A glycine, with no side chain to shield its backbone, lies in a short loop of this target, a DUF4440 domain-containing protein from Oxalobacteraceae. Beside the loop, helices and strands bring together a patch of aromatic and aliphatic side chains. The binder is a nanobody, and its three binding loops, CDR1, CDR2 and CDR3, face this site.

Target sequence: MRKSIKSFVTAIYLVTFAAMSPVMATDQNTDWEAQVRKADDAYWHDFNFSHSTALKAYLTSDVEFYHDLGGSIIGYEALAKVNAGMDDAKNRGRRMVVPETLRILPMRKGKDIYGALVMGEHDFFSTESGKVVKRTLRASFTHLMLLQDGAWKIARIYSYEHKPVTDTDK

Starting nanobody: QVQLVESGGGLVRPGGSLRLSCAASGSNFEGLAMGWYRQAPGKQRELVARITVDGRPNYADSVKGRFTISRDNAKNAVYLQMNSLKPEDTAVYYCNAFFVFVSDLPYWGQGTQVTVSS

All structures and binding changes here are computed, not measured. Numbering is sequential along each chain and follows no antibody scheme. Mutated residues always belong to the nanobody, and the partners they touch belong to the target. Each mutant is made from, and compared with, the working design, the best one so far.

The first mutant combines Thr52→Asn and Val53→Asn in CDR2. Thr52 rests on target Gly70 and Gly71, while Val53 makes a backbone hydrogen bond with Gly70 and touches Gly71 and Ile73. Computed binding goes down sharply. No reliable pose emerges, so there are no new contacts to inspect, but polar amides may be poor substitutes for compact, branched side chains against this loop.

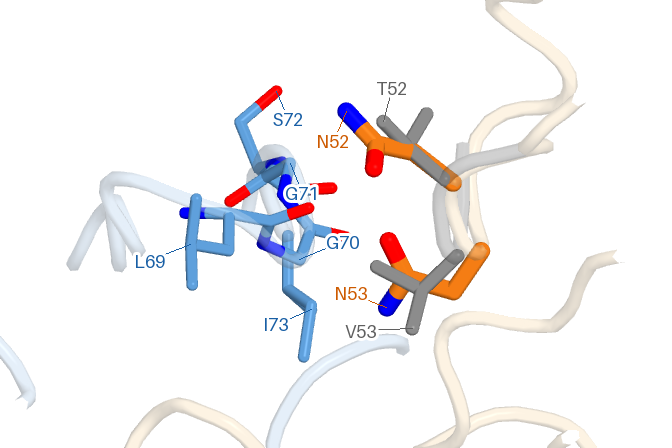
Thr52→Asn and Val53→Asn laid onto the earlier pose by target Gly70, Gly71 and Ile73, with old side chains gray, new ones orange and target residues blue. Only one of the repeated predictions is pictured each time, with dashes for its possible hydrogen bonds; the text goes by what most predictions agree on, which may be fewer bonds.

Next come Val53→Ile, Phe101→Tyr and Leu105→Tyr. Val53 lies along the glycine loop, Leu105 grazes target Thr136, and Phe101 fills a pocket formed by Phe47, Phe65, Ile73, Leu79, Val82 and Asn83. The mutant is a poorer predicted binder. Tyr101 gains a hydrogen bond to target Tyr43 but leaves Ile73, and Ile53 leaves Gly71. Extra bulk at either position may disturb the fit.

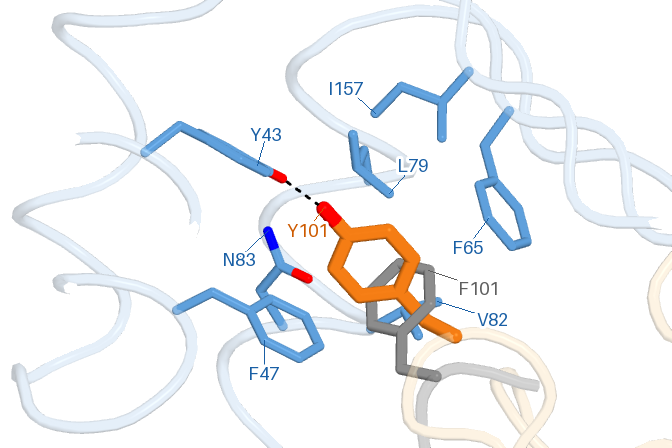
Phe101→Tyr among target Tyr43, Phe47, Phe65 and Val82.

Gly31→Met and Asp54→Gly alter a CDR1 glycine that only brushes target Val82 and a CDR2 aspartate that hydrogen-bonds to Ser72, including its backbone. Predicted affinity is far lower, and the complex has no dependable pose. Glycine cannot supply the aspartate's side-chain bonds, although crowding by methionine could also be responsible.

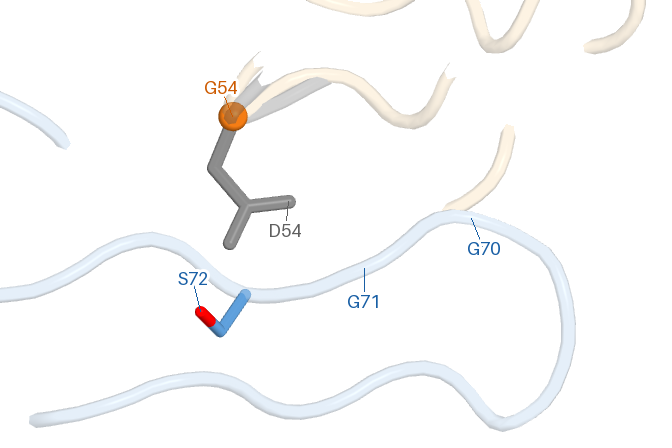
Asp54→Gly laid onto the earlier pose beside target Gly71 and Ser72.

In CDR3, Phe98→Tyr is paired with Val100→Ala. Both original residues contact target His67 and Gly70, with Phe98 also reaching Leu69 and Val100 reaching Phe65. The pair is predicted to be very harmful. Tyr98 keeps only Leu69, and Ala100 gives up Phe65 and Gly70, though its backbone bonds to His67. Thinner nonpolar packing is a plausible cause.

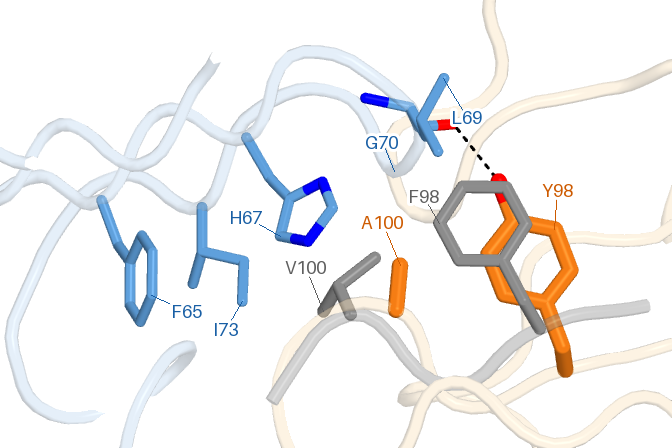
Phe98→Tyr and Val100→Ala near target Phe65, His67 and Leu69.

Another mutant joins Phe98→Tyr to Thr52→Ser, changing two residues that both lean on target Gly70. Computed binding drops steeply. Ser52, a methyl group short of threonine, hardly reaches the glycines. Tyr98 retains His67 and Leu69 and bonds to the Leu69 backbone, but loses Gly70. The new hydrogen bond apparently cannot make up for looser contact with the loop.

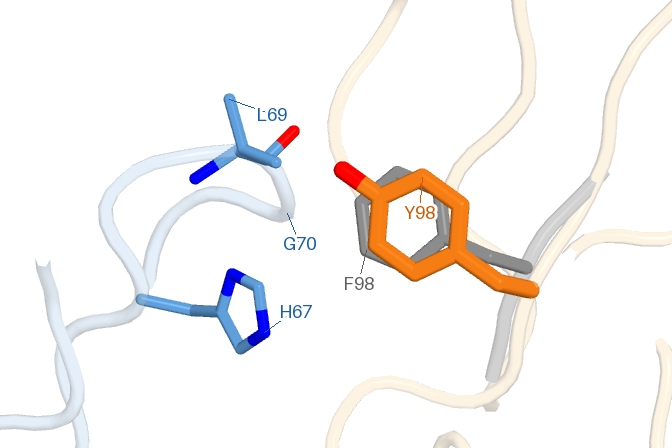
Phe98→Tyr beside target His67, Leu69 and Gly70.

Farther along CDR3 are Ser103→Asn and Asp104→Glu. Ser103 touches target Phe124 and Leu137 and bonds to Thr136 through its backbone, whereas Asp104 makes only glancing contacts. These mutations are predicted to be harmless, but no help. Asn103 trades the Thr136 bond for bonds to His67 and His162, perhaps an even exchange, and Glu104 stays peripheral. The starting nanobody remains the working design.

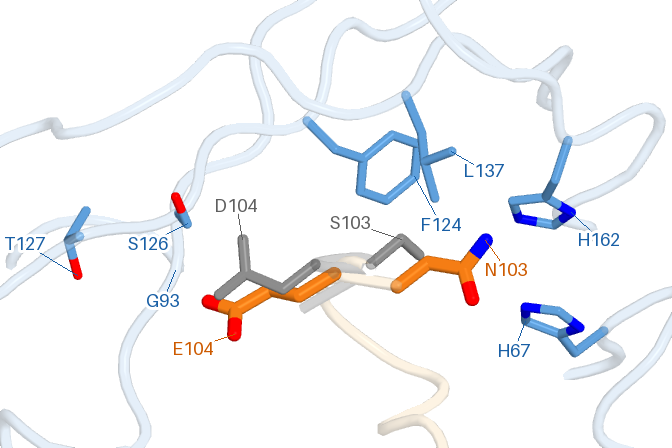
Ser103→Asn and Asp104→Glu near target His67, Leu137 and His162.

Gly26→Asp and Asn28→Met change CDR1, where Gly26 skims target Asp88 and Asn91 and Asn28 sits against Gly85. This mutant is a better predicted binder and becomes the working design. Met28 reaches Met86 and Ala89, nonpolar partners suited to its flexible side chain, while Asp26 scarcely engages. That points toward the methionine, without isolating it. Neighbors shift too: nanobody Ser27 now bonds to the target's Gly85 backbone instead of Asn91, and CDR3 adds contacts with Phe124, His67 and Ser126.

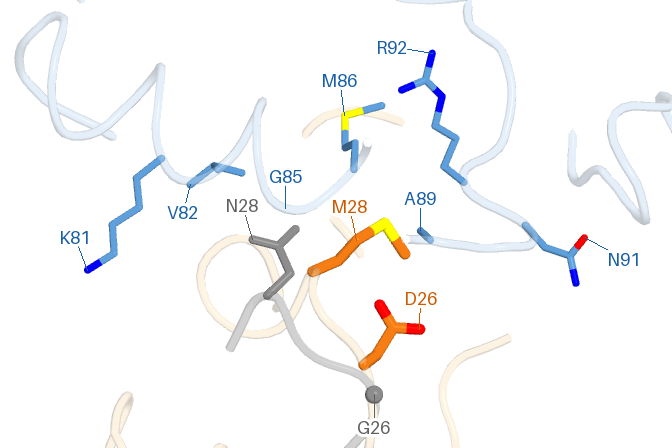
Gly26→Asp and Asn28→Met near target Gly85, Met86 and Ala89.

Ser27→Asp and Glu30→Ile replace the serine bonded to target Gly85 and a glutamate lying against Lys81. Predicted affinity is much lower. Asp27 finds no lasting partner, and Ile30 contacts Val82 instead of the lysine. Losing the serine's bond, the favorable charge pairing, or both could explain the decline.

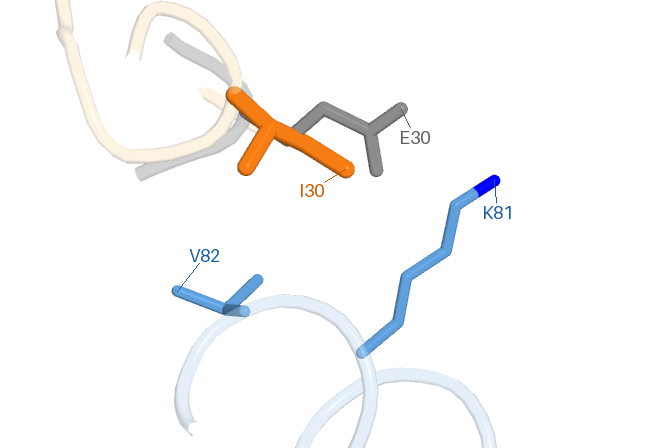
Glu30→Ile beside target Lys81 and Val82.

Ser27→Ile is then combined with Phe98→Tyr, so that both the Gly85 contact and the ring lying on target His67, Leu69 and Gly70 are altered. The result is a far poorer predicted binder. Ile27 has no stable contact, and Tyr98 only grazes His67 and Leu69. Every mutant with this tyrosine has fared badly, which suggests little room for its hydroxyl, though it never appears alone.

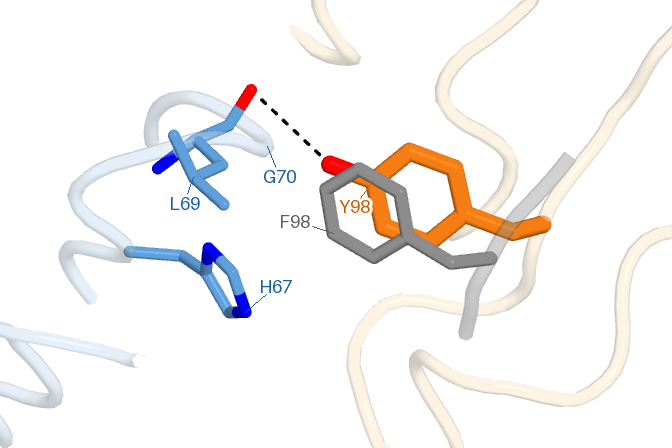
Phe98→Tyr at target His67, Leu69 and Gly70.

Val53→Ile and Phe98→Met approach the glycine loop from different positions: Val53 now lies on target Gly71 and Ser72, and Phe98 spans His67, Leu69 and Gly70. Computed binding goes down. Ile53 keeps the backbone bond and spreads onto Ile73, while Met98 holds only Leu69. Both mutants containing Ile53 have lost ground, so wider contact need not mean a better fit.

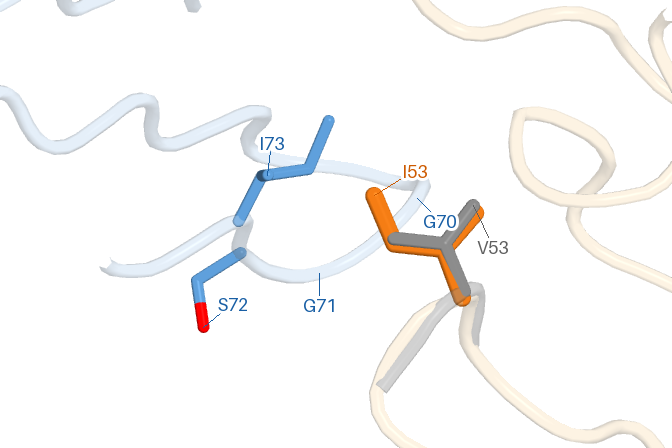
Val53→Ile along target Gly70, Gly71, Ser72 and Ile73.

Val53→Asn next accompanies Val102→Arg. The first valine borders the glycine loop, and the second touches target Phe47, Gly93 and Phe124. The combination is predicted to be severely harmful, and no trustworthy pose is found. Arginine would bring a charge among aromatic rings and close to target Arg92, but Asn53 also appeared in an earlier mutant without a pose and could suffice.

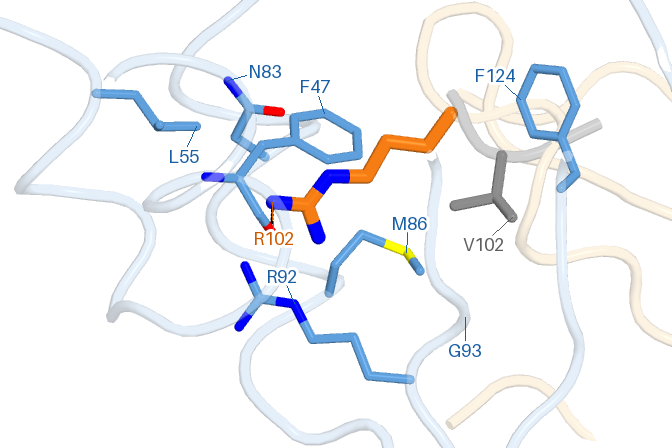
Val102→Arg near target Phe47, Arg92 and Phe124.

Toward the end of CDR3, Asp104→Asn and Leu105→Phe replace an aspartate that now touches target Ser126 and bonds to Thr136, and a leucine on Thr136 and Leu137. Predicted affinity is essentially unchanged, and the working design stands. Asn104 settles on Leu137 and Phe105 on Thr136. Neither the aspartate's charge nor its hydrogen bond seems essential.

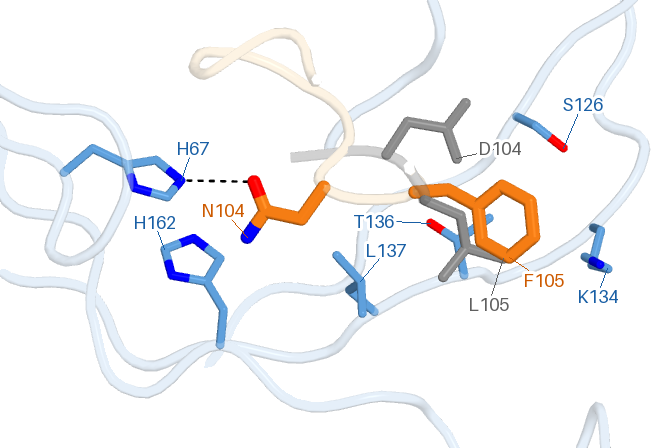
Asp104→Asn and Leu105→Phe near target Ser126, Thr136 and Leu137.

Phe98→Met, Phe101→Pro and Val102→Asn together remove the ring on target His67 and Leu69, the ring in the Phe47–Phe65 pocket, and the valine beside Gly93. Computed binding holds about level, and the mutant is not kept. Met98 touches only His67, Pro101 only Phe47 and Val82, and Asn102 bonds to the Gly93 backbone. The contacts do not explain why so much lost packing costs so little.

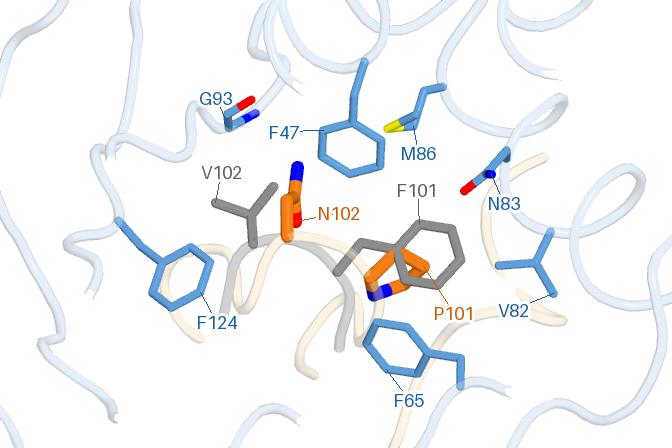
Phe101→Pro and Val102→Asn among target Phe47, Val82 and Gly93.

The following mutant carries Asp26→Leu, Ser27→Ala and Asp104→Ser. Asp26 is marginal to the interface, Ser27 bonds to target Gly85, and Asp104 to Thr136. It is a poorer predicted binder. Ala27 loses contact, while Leu26 and Ser104 merely brush Asn91 and Leu137. Since Asp104 has been replaced without penalty, the missing hydroxyl at position 27 is the likelier cause.

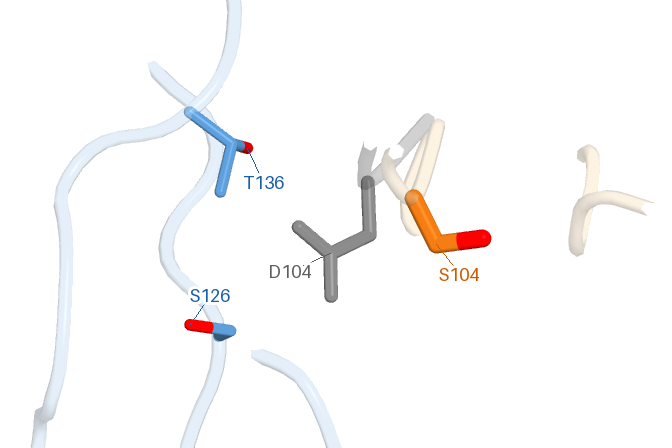
Asp104→Ser beside target Ser126 and Thr136.

Val102→Phe and Asp104→Gly enlarge the side chain on target Phe47, Gly93 and Phe124 and remove the one on Ser126 and Thr136. Computed binding goes up, and both mutations enter the working design. Phe102 keeps the valine's partners and adds Met86, Arg92 and Arg94, probably filling space that valine left open. Gly104 has little contact, but its flexibility may help the loop settle.

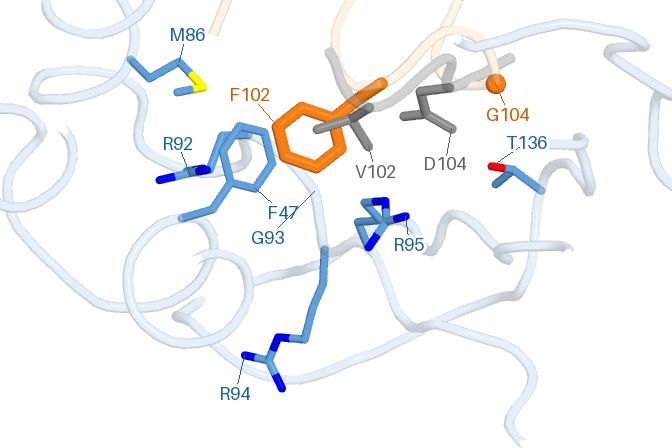
Val102→Phe and Asp104→Gly with target Phe47, Met86, Arg92 and Thr136.

Asp26→Gly, which restores the starting residue, comes with Phe101→Leu and Ser103→Pro. Asp26 has no regular partner, Phe101 occupies its pocket, and Ser103 bonds to target His67. The set is predicted to be helpful and is carried forward. Gly26 remains free, Leu101 keeps most of the pocket contacts, and Pro103 lies against His67, Phe124 and Leu137. Proline may stiffen the loop while covering nonpolar surface, and leucine may fit more easily beside nanobody Phe102, but their shares cannot be separated.

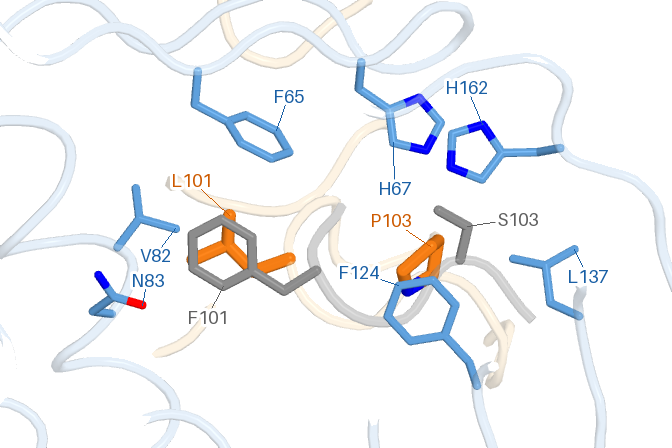
Phe101→Leu and Ser103→Pro among target Phe65, His67, Phe124 and Leu137.

Glu30→Tyr and Phe102→Ile replace a glutamate now salt-bridged to target Lys81 and the ring between Phe47 and Phe124. Predicted affinity barely moves, so neither is adopted. Tyr30 still rests on Lys81, and Ile102 keeps the ring's partners except Met86 and Arg95. The salt bridge and the aromatic ring both appear replaceable when packing is largely preserved.

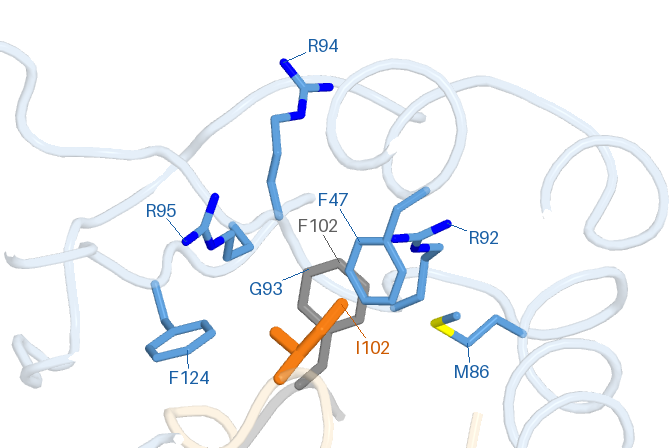
Phe102→Ile among target Phe47, Gly93 and Phe124.

Ser27→Gly and Asp54→Tyr change the residues hydrogen-bonded to target Gly85 and Ser72. Computed binding falls a long way. Gly27 makes no persistent contact, and Tyr54 lies on Gly71 and Ser72 without bonding to either. Packing probably cannot replace these polar anchors, consistent with every earlier substitution at the two positions.

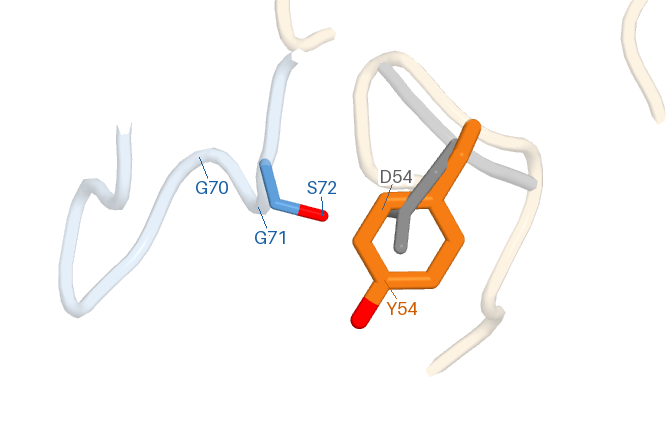
Asp54→Tyr beside target Gly70, Gly71 and Ser72.

The best design overall carries Asn28→Met, Phe101→Leu, Val102→Phe, Ser103→Pro and Asp104→Gly. It is a far better predicted binder than the starting nanobody, and its interface is modelled with confidence.

Final nanobody: QVQLVESGGGLVRPGGSLRLSCAASGSMFEGLAMGWYRQAPGKQRELVARITVDGRPNYADSVKGRFTISRDNAKNAVYLQMNSLKPEDTAVYYCNAFFVLFPGLPYWGQGTQVTVSS

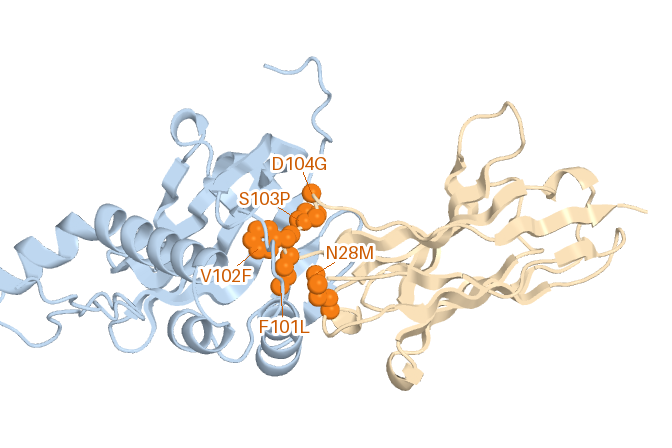
The final complex, with the target pale blue, the nanobody pale orange and side chains that differ from the start as orange spheres.

For this target, the predictions favor a largely nonpolar CDR3 flanked by small polar anchors. Nanobody Phe98 and Val100 cover target His67 and Gly70, leucine at 101 fits the pocket by Phe47 and Phe65, and a large hydrophobic residue at 102 reaches from Phe47 to Phe124. Proline at 103 suits target Phe124 and Leu137, and position 104 needs no side chain. In CDR2, the predictions favor compact Thr52 and Val53 against the glycine loop, with Asp54 bonded to target Ser72. In CDR1, they favor Ser27 bonded to the target's Gly85 backbone, methionine at 28, and glutamate or tyrosine at 30 against Lys81.

With the caution that mutations were always tested in combination, the predictions argue against replacing nanobody Ser27, Thr52 or Asp54, against asparagine or isoleucine at 53, against tyrosine at 98 or 101, and against arginine at 102.